Design review of a minibinder against Listeriaceae thioredoxin

Target thioredoxin: MTSIEIKSLEEFQNHMASEELVYVDFWKDNCPNCKMLDLSFQEFNNSAQAEKVKVLKVKLEEMGENFFFEQDIRQTPTLVLYKGGEELTRLNGFIPPNKIEEILEQNA

Starting binder: GVLMAVESEYARMELRRLPSGKLRISVQMNLAEEVDKELFRQFASIMGELADGPLTEEEVKELFRRLAEVMEEMGKQGSPENPFSFTFEVEVQ

The two are predicted to dock like this:
Amino acid sequence: MTSIEIKSLEEFQNHMASEELVYVDFWKDNCPNCKMLDLSFQEFNNSAQAEKVKVLKVKLEEMGENFFFEQDIRQTPTLVLYKGGEELTRLNGFIPPNKIEEILEQNA
Amino acid sequence: GVLMAVESEYARMELRRLPSGKLRISVQMNLAEEVDKELFRQFASIMGELADGPLTEEEVKELFRRLAEVMEEMGKQGSPENPFSFTFEVEVQ
Repeated sequence: MTSIEIKSLEEFQNHMASEELVYVDFWKDNCPNCKMLDLSFQEFNNSAQAEKVKVLKVKLEEMGENFFFEQDIRQTPTLVLYKGGEELTRLNGFIPPNKIEEILEQNA
Repeated sequence: GVLMAVESEYARMELRRLPSGKLRISVQMNLAEEVDKELFRQFASIMGELADGPLTEEEVKELFRRLAEVMEEMGKQGSPENPFSFTFEVEVQ
């Protein structure tokens, strides 16, 4: 699994231009649910499908409240699946590893 | 109404039937600064089963009991500085 910390709008837009399935994890500091989602991705990384997956880490304190508002992110963590810049689905809070894998399979 | 509840020194949990017919699980506890990975795997496995419906009410009750055991163990390692809470709804057959 490729995990990338996004630090600018330009970086985010460059990854959104990809034709690949991309997860975006919208998160923040002092967020216990964000820690649990990170652990879920660590377990998912043991699966065969993880080799093909890119996860963009988009941090509230880095990217700003205006960016989160523009993406309609109202809570953290929010996990969004994109393909070619198009949002396919989003989930709030904790997502177990088997669900992370299932969502990829359903949208492959 | 409330079907099951746990109130311990380390975790508070409730399984409730909603007017819609769905069941809701509520959890309140404290997390450790670094969560024990083996306990996390047990938690994630149970949450995966709850997410991978459909389930009978009896199956949800059993998963709730297993979840309560794991949450209590995780909560024993927890710090009041890391409050953790969540709710989860399950469709039943």

All structures and binding effects described here were predicted by computation, and none was measured in an experiment.

Mutant 1. Asn82Trp replaced a binder loop residue that only grazed the target's Pro32 and Lys35. Predicted binding was essentially unchanged, and the swap was dropped. The tryptophan lay against target Asn30, Pro32 and Lys35, and binder Ala32 and Glu33 gained backbone hydrogen bonds to that lysine. These additions brought no evident benefit.

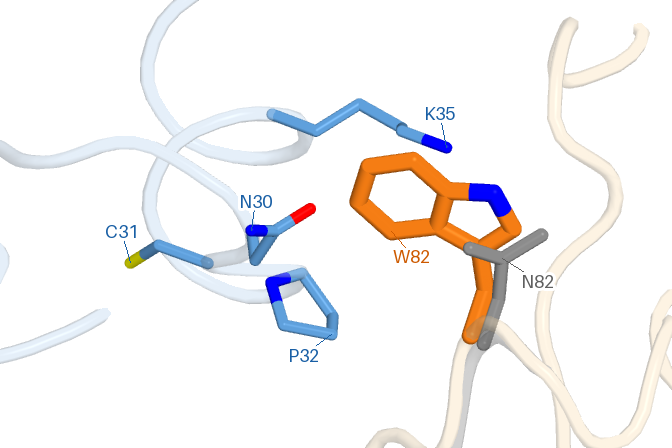
Asn82Trp beside target Asn30, Cys31, Pro32 and Lys35, with the old side chain gray, the new one orange and target residues blue. Only one of the repeated predictions is pictured each time, with dashes for its possible hydrogen bonds; the discussion ignores those that don't recur across predictions.

Mutant 2. Asp52Ser changed a binder loop residue whose negative charge sat close to the target's Glu102. The swap was predicted to boost binding, and this mutant became the parent sequence. Serine formed a hydrogen bond to target Asn98. Relief of charge repulsion, the new bond, or both could account for the gain.

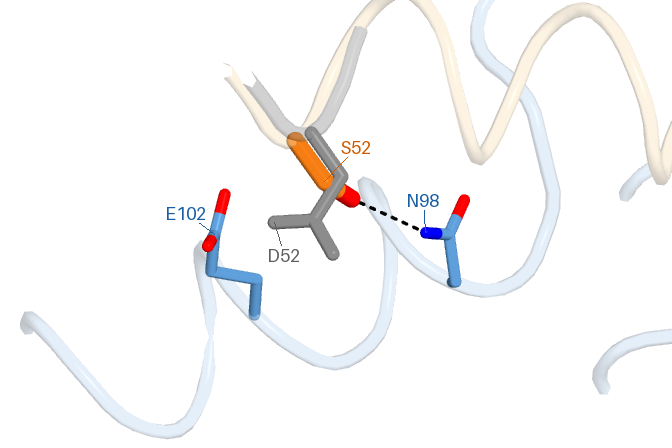
Asp52Ser with target Asn98 and Glu102.

Mutant 3. Leu23Met altered a position in the binder's third strand that had no consistent contact with the target. The prediction was level with the parent sequence, which was retained. Methionine also stayed clear of the interface, which probably explains the lack of effect.

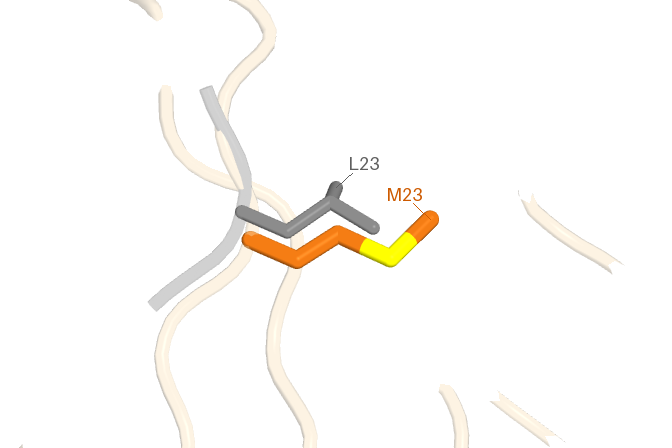
Leu23Met, with no target residue near enough to be drawn.

Mutant 4. Phe43Glu, in the binder's first helix, replaced a ring that rested against the target's Met36 and Phe94. Predicted binding was far weaker, and the swap was discarded. No reliable bound arrangement emerged. A carboxylate is costly to bury and is probably a poor partner for these nonpolar side chains.

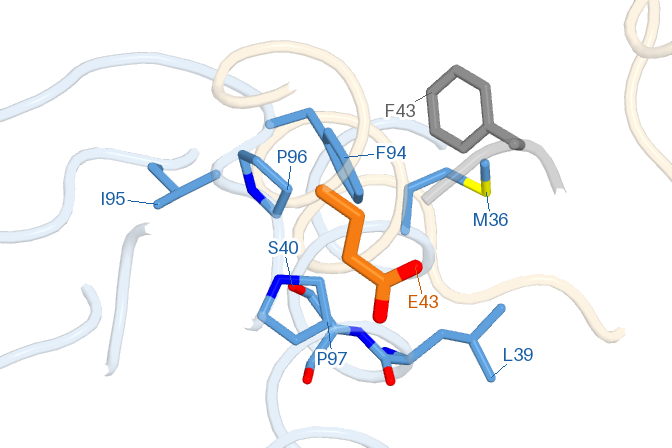
Phe43Glu laid onto the parent's pose, with target Met36, Leu39, Ser40 and Phe94 through Pro97.

Mutant 5. Ala44Ile enlarged a first-helix binder residue that touched the target's Pro97. It came out behind in the prediction and was set aside. Isoleucine reached target Glu43 as well as Pro97, and binder Asn82 and Phe84 gained contacts. However, binder Met47 left target Phe94, and binder Gly48 and Ser52 lost their hydrogen bonds to target Asn98. The branched side chain may have propped the helix away from the surface.

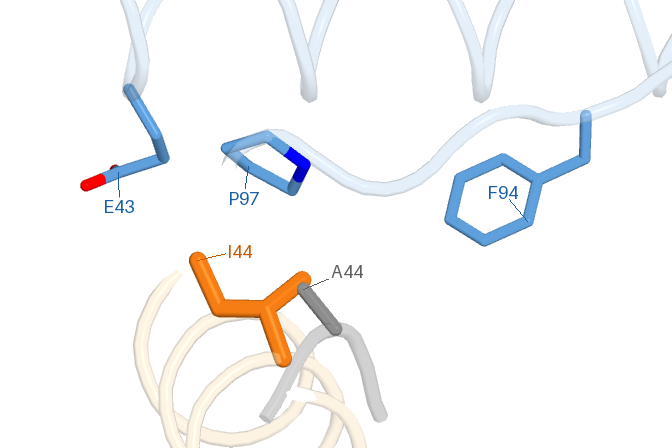
Ala44Ile with target Glu43, Phe94 and Pro97.

Mutant 6. Phe43Arg returned to the binder ring lying against target Met36 and Phe94. The swap was predicted to diminish binding sharply and was not kept. As with glutamate, the complex could not be modelled with confidence. Since either charge was unfavorable, this patch probably needs a hydrophobic partner.

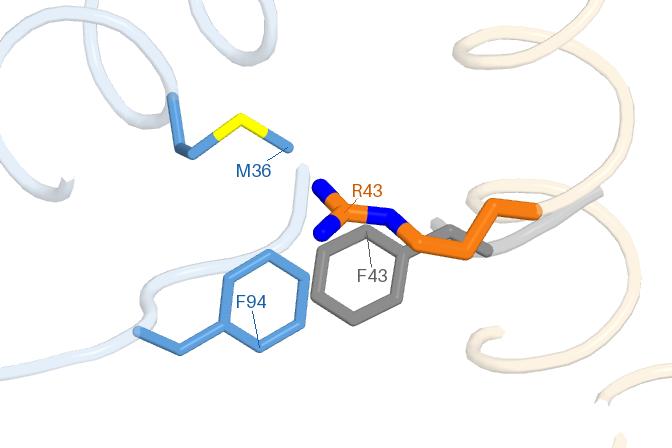
Phe43Arg with target Met36 and Phe94.

Mutant 7. Leu31Arg changed a binder loop residue in contact with the target's Met36. The mutant fell far behind in the prediction, so the parent sequence stood. Arginine lay against target Pro32 instead, and the hydrogen bond from binder Ser52 to target Asn98 disappeared. Losing leucine's nonpolar fit against the methionine was a likely cause.

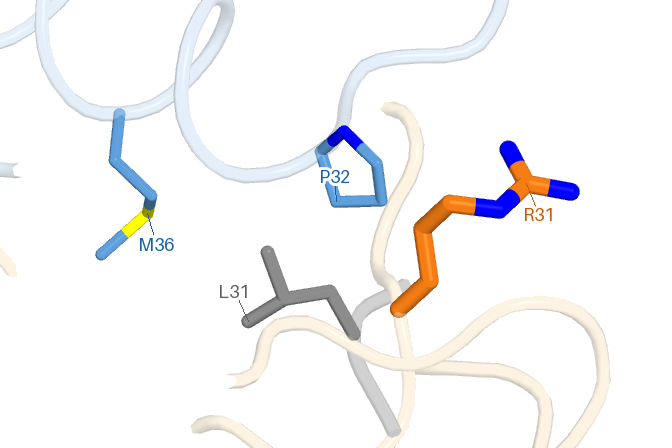
Leu31Arg with target Pro32 and Met36.

Mutant 8. Ala51Gln lengthened a residue in the binder's first helix that only brushed the target's Pro96 and Lys99. Predicted binding was stronger, and the new parent sequence carried both Asp52Ser and Ala51Gln. Glutamine lay along target Pro96 and hydrogen-bonded to the backbone of target Phe94. Binder Ala44 and Phe84 also gained contact with Phe94, and binder Phe86 with target Gly93, although binder Gly48 lost its backbone bond to target Asn98. A longer side chain with a polar tip seems to have drawn the binder more snugly against this target loop.

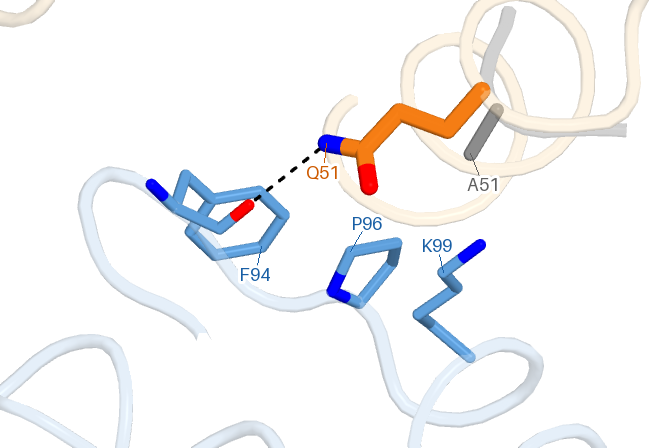
Ala51Gln with target Phe94, Pro96 and Lys99.

Mutant 9. Leu31Tyr replaced the binder leucine, which now touched both Pro32 and Met36 of the target. This swap was predicted to diminish binding and was not adopted. Tyrosine met target Pro32 and Lys35 but missed Met36. Binder Glu33 lost its salt bridge to target Lys35, and binder Phe86 its contact with target Gly93. Both arginine and tyrosine gave up Met36, suggesting that a compact aliphatic side chain fits best.

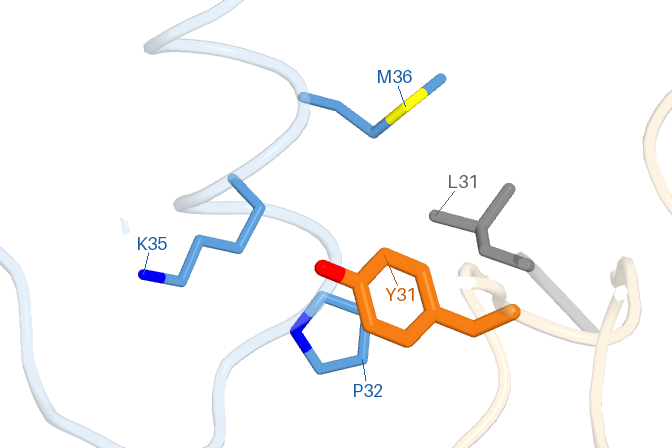
Leu31Tyr with target Pro32, Lys35 and Met36.

Mutant 10. Phe40Arg replaced a ring in the binder's first helix that nestled among the target's Met36, Leu39, Ser40, Glu43 and Phe94. Predicted binding was much weaker, and the swap was left behind. The binder moved on the target, with arginine retaining only Leu39. Binder Leu31, Met47 and Gln51 found new contacts, but binder Leu31, Glu33 and Val35 parted from target Met36, Lys35 and Leu39, respectively. The ring probably served as an anchor that a flexible, charged chain could not replace.

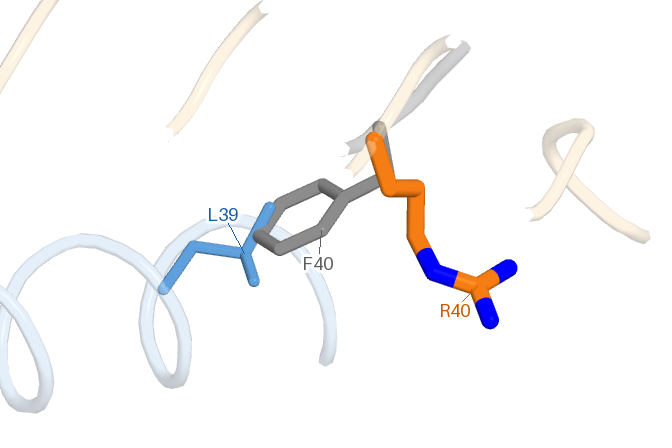
Phe40Arg with target Leu39, showing the old binder laid onto the new pose.

Mutant 11. Glu33Asp shortened a binder loop residue that formed a salt bridge with the target's Lys35. The prediction hardly moved, and the parent sequence stayed as it was. Aspartate made only glancing contact with the lysine, so the bridge apparently contributed little. Ion pairs exposed to water often do.

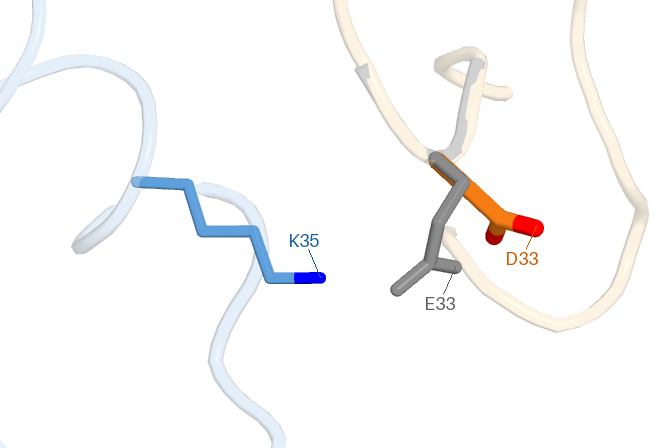
Glu33Asp with target Lys35.

Mutant 12. Phe40Thr put a small polar residue in place of the binder ring surrounded by target Met36, Leu39, Ser40, Glu43 and Phe94. It came out far behind in the prediction and was discarded. No dependable placement of the binder was found. Threonine presumably left the site unfilled, and together with the arginine result this suggests a need for both bulk and hydrophobicity.

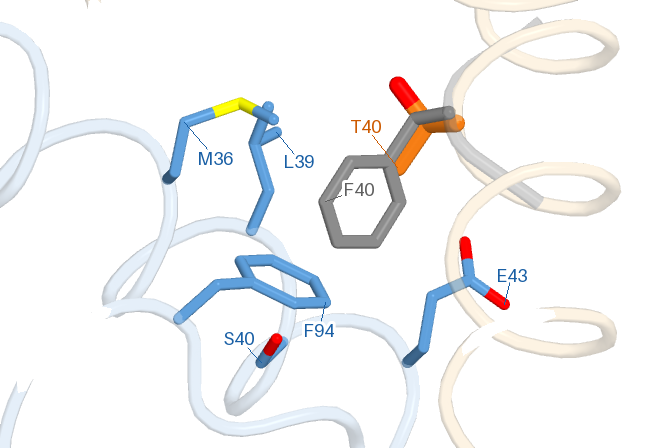
Phe40Thr laid onto the parent's pose, with target Met36, Leu39, Ser40, Glu43 and Phe94.

Mutant 13. Phe86Asp changed a residue in the binder's fourth strand that lay against the target's Gly93 and Phe94. Predicted binding stayed about the same, and the swap was not carried forward. Aspartate kept those contacts and added a hydrogen bond to the Phe94 backbone, while binder Met47 lost touch with target Pro96. The new bond may have offset the loss of the ring.

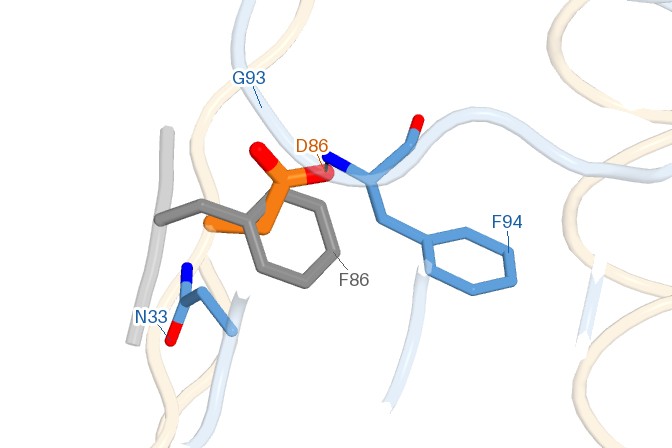
Phe86Asp with target Asn33, Gly93 and Phe94.

Mutant 14. Phe84Asn, on the same binder strand, replaced a ring spanning the target's Pro32, Asn33, Met36 and Phe94. The swap was predicted to diminish binding greatly, and the parent sequence was kept. Asparagine touched Pro32 and hydrogen-bonded to Asn33 but reached neither Met36 nor Phe94. Binder Met47, Ser52 and Phe86 also lost contacts. The polar bond apparently could not make up for uncovering the hydrophobic patch.

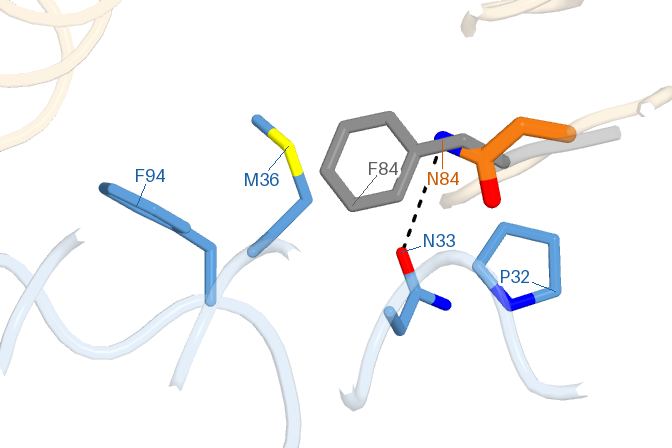
Phe84Asn with target Pro32, Asn33, Met36 and Phe94.

Mutant 15. Ser85Gly removed the side chain of a binder strand residue whose backbone hydrogen-bonded to the target's Asn33. There was no appreciable predicted difference, and serine was retained. Glycine preserved the bond, as might be expected for a main-chain interaction.

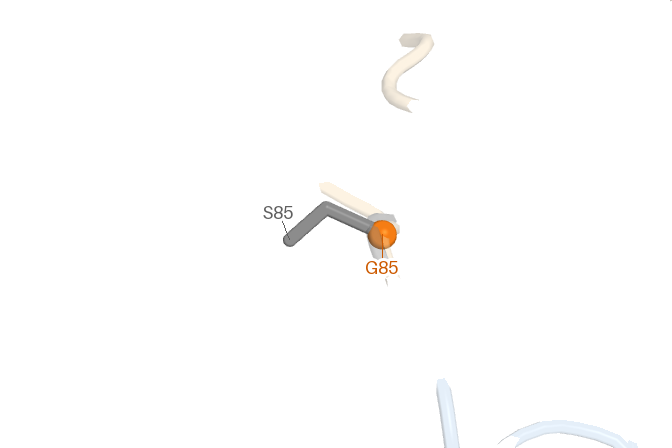
Ser85Gly, with no target residue close enough to be drawn.

Mutant 16. Lys37His replaced a first-helix binder residue that hydrogen-bonded to the target's Gln42. It came out even in the prediction and was not taken up. Histidine rested against target Leu39 instead, apparently trading one modest interaction for another.

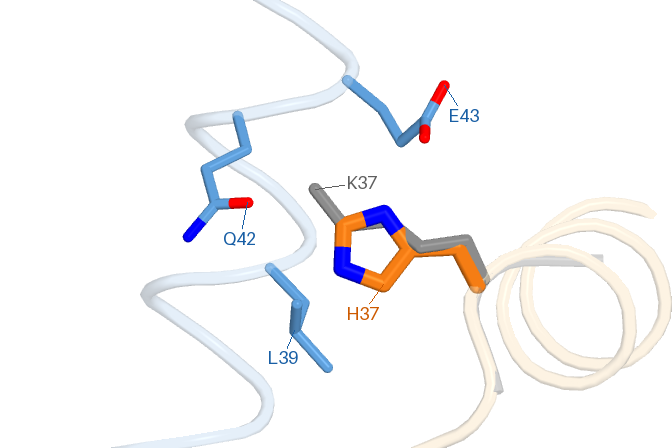
Lys37His with target Leu39, Gln42 and Glu43.

The best design overall was mutant 8, which carried Ala51Gln and Asp52Ser. It came out far ahead of the starting binder in the prediction, and its interface was modelled with confidence.

Final binder: GVLMAVESEYARMELRRLPSGKLRISVQMNLAEEVDKELFRQFASIMGELQSGPLTEEEVKELFRRLAEVMEEMGKQGSPENPFSFTFEVEVQ

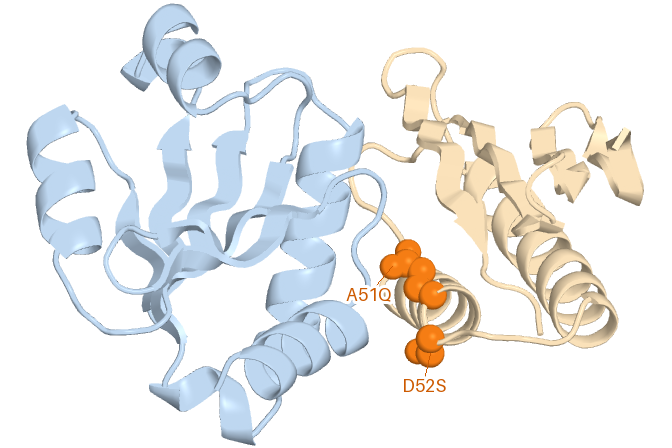
The final complex, with the target pale blue, the binder pale orange and the side chains that differ from the start as orange spheres.

The predictions favored a binder that covered the target's Met36 and Phe94 with hydrophobic side chains. Binder Phe40, Phe43 and Phe84 carried this core, and every charged or small polar replacement tried there was very costly. Leucine was preferred at binder position 31, where it reached target Met36, and alanine suited position 44 better than the bulkier isoleucine.

Beside that core, the predictions favored neutral polar residues: binder Gln51 to reach the target's Phe94 backbone and Pro96, and binder Ser52 to meet target Asn98. Binder positions 23, 33, 37, 82, 85 and 86 each tolerated the one swap tried, without gain. On these predictions, the things to avoid are charge on the hydrophobic patch, extra bulk against target Pro97, and an acidic side chain near target Glu102.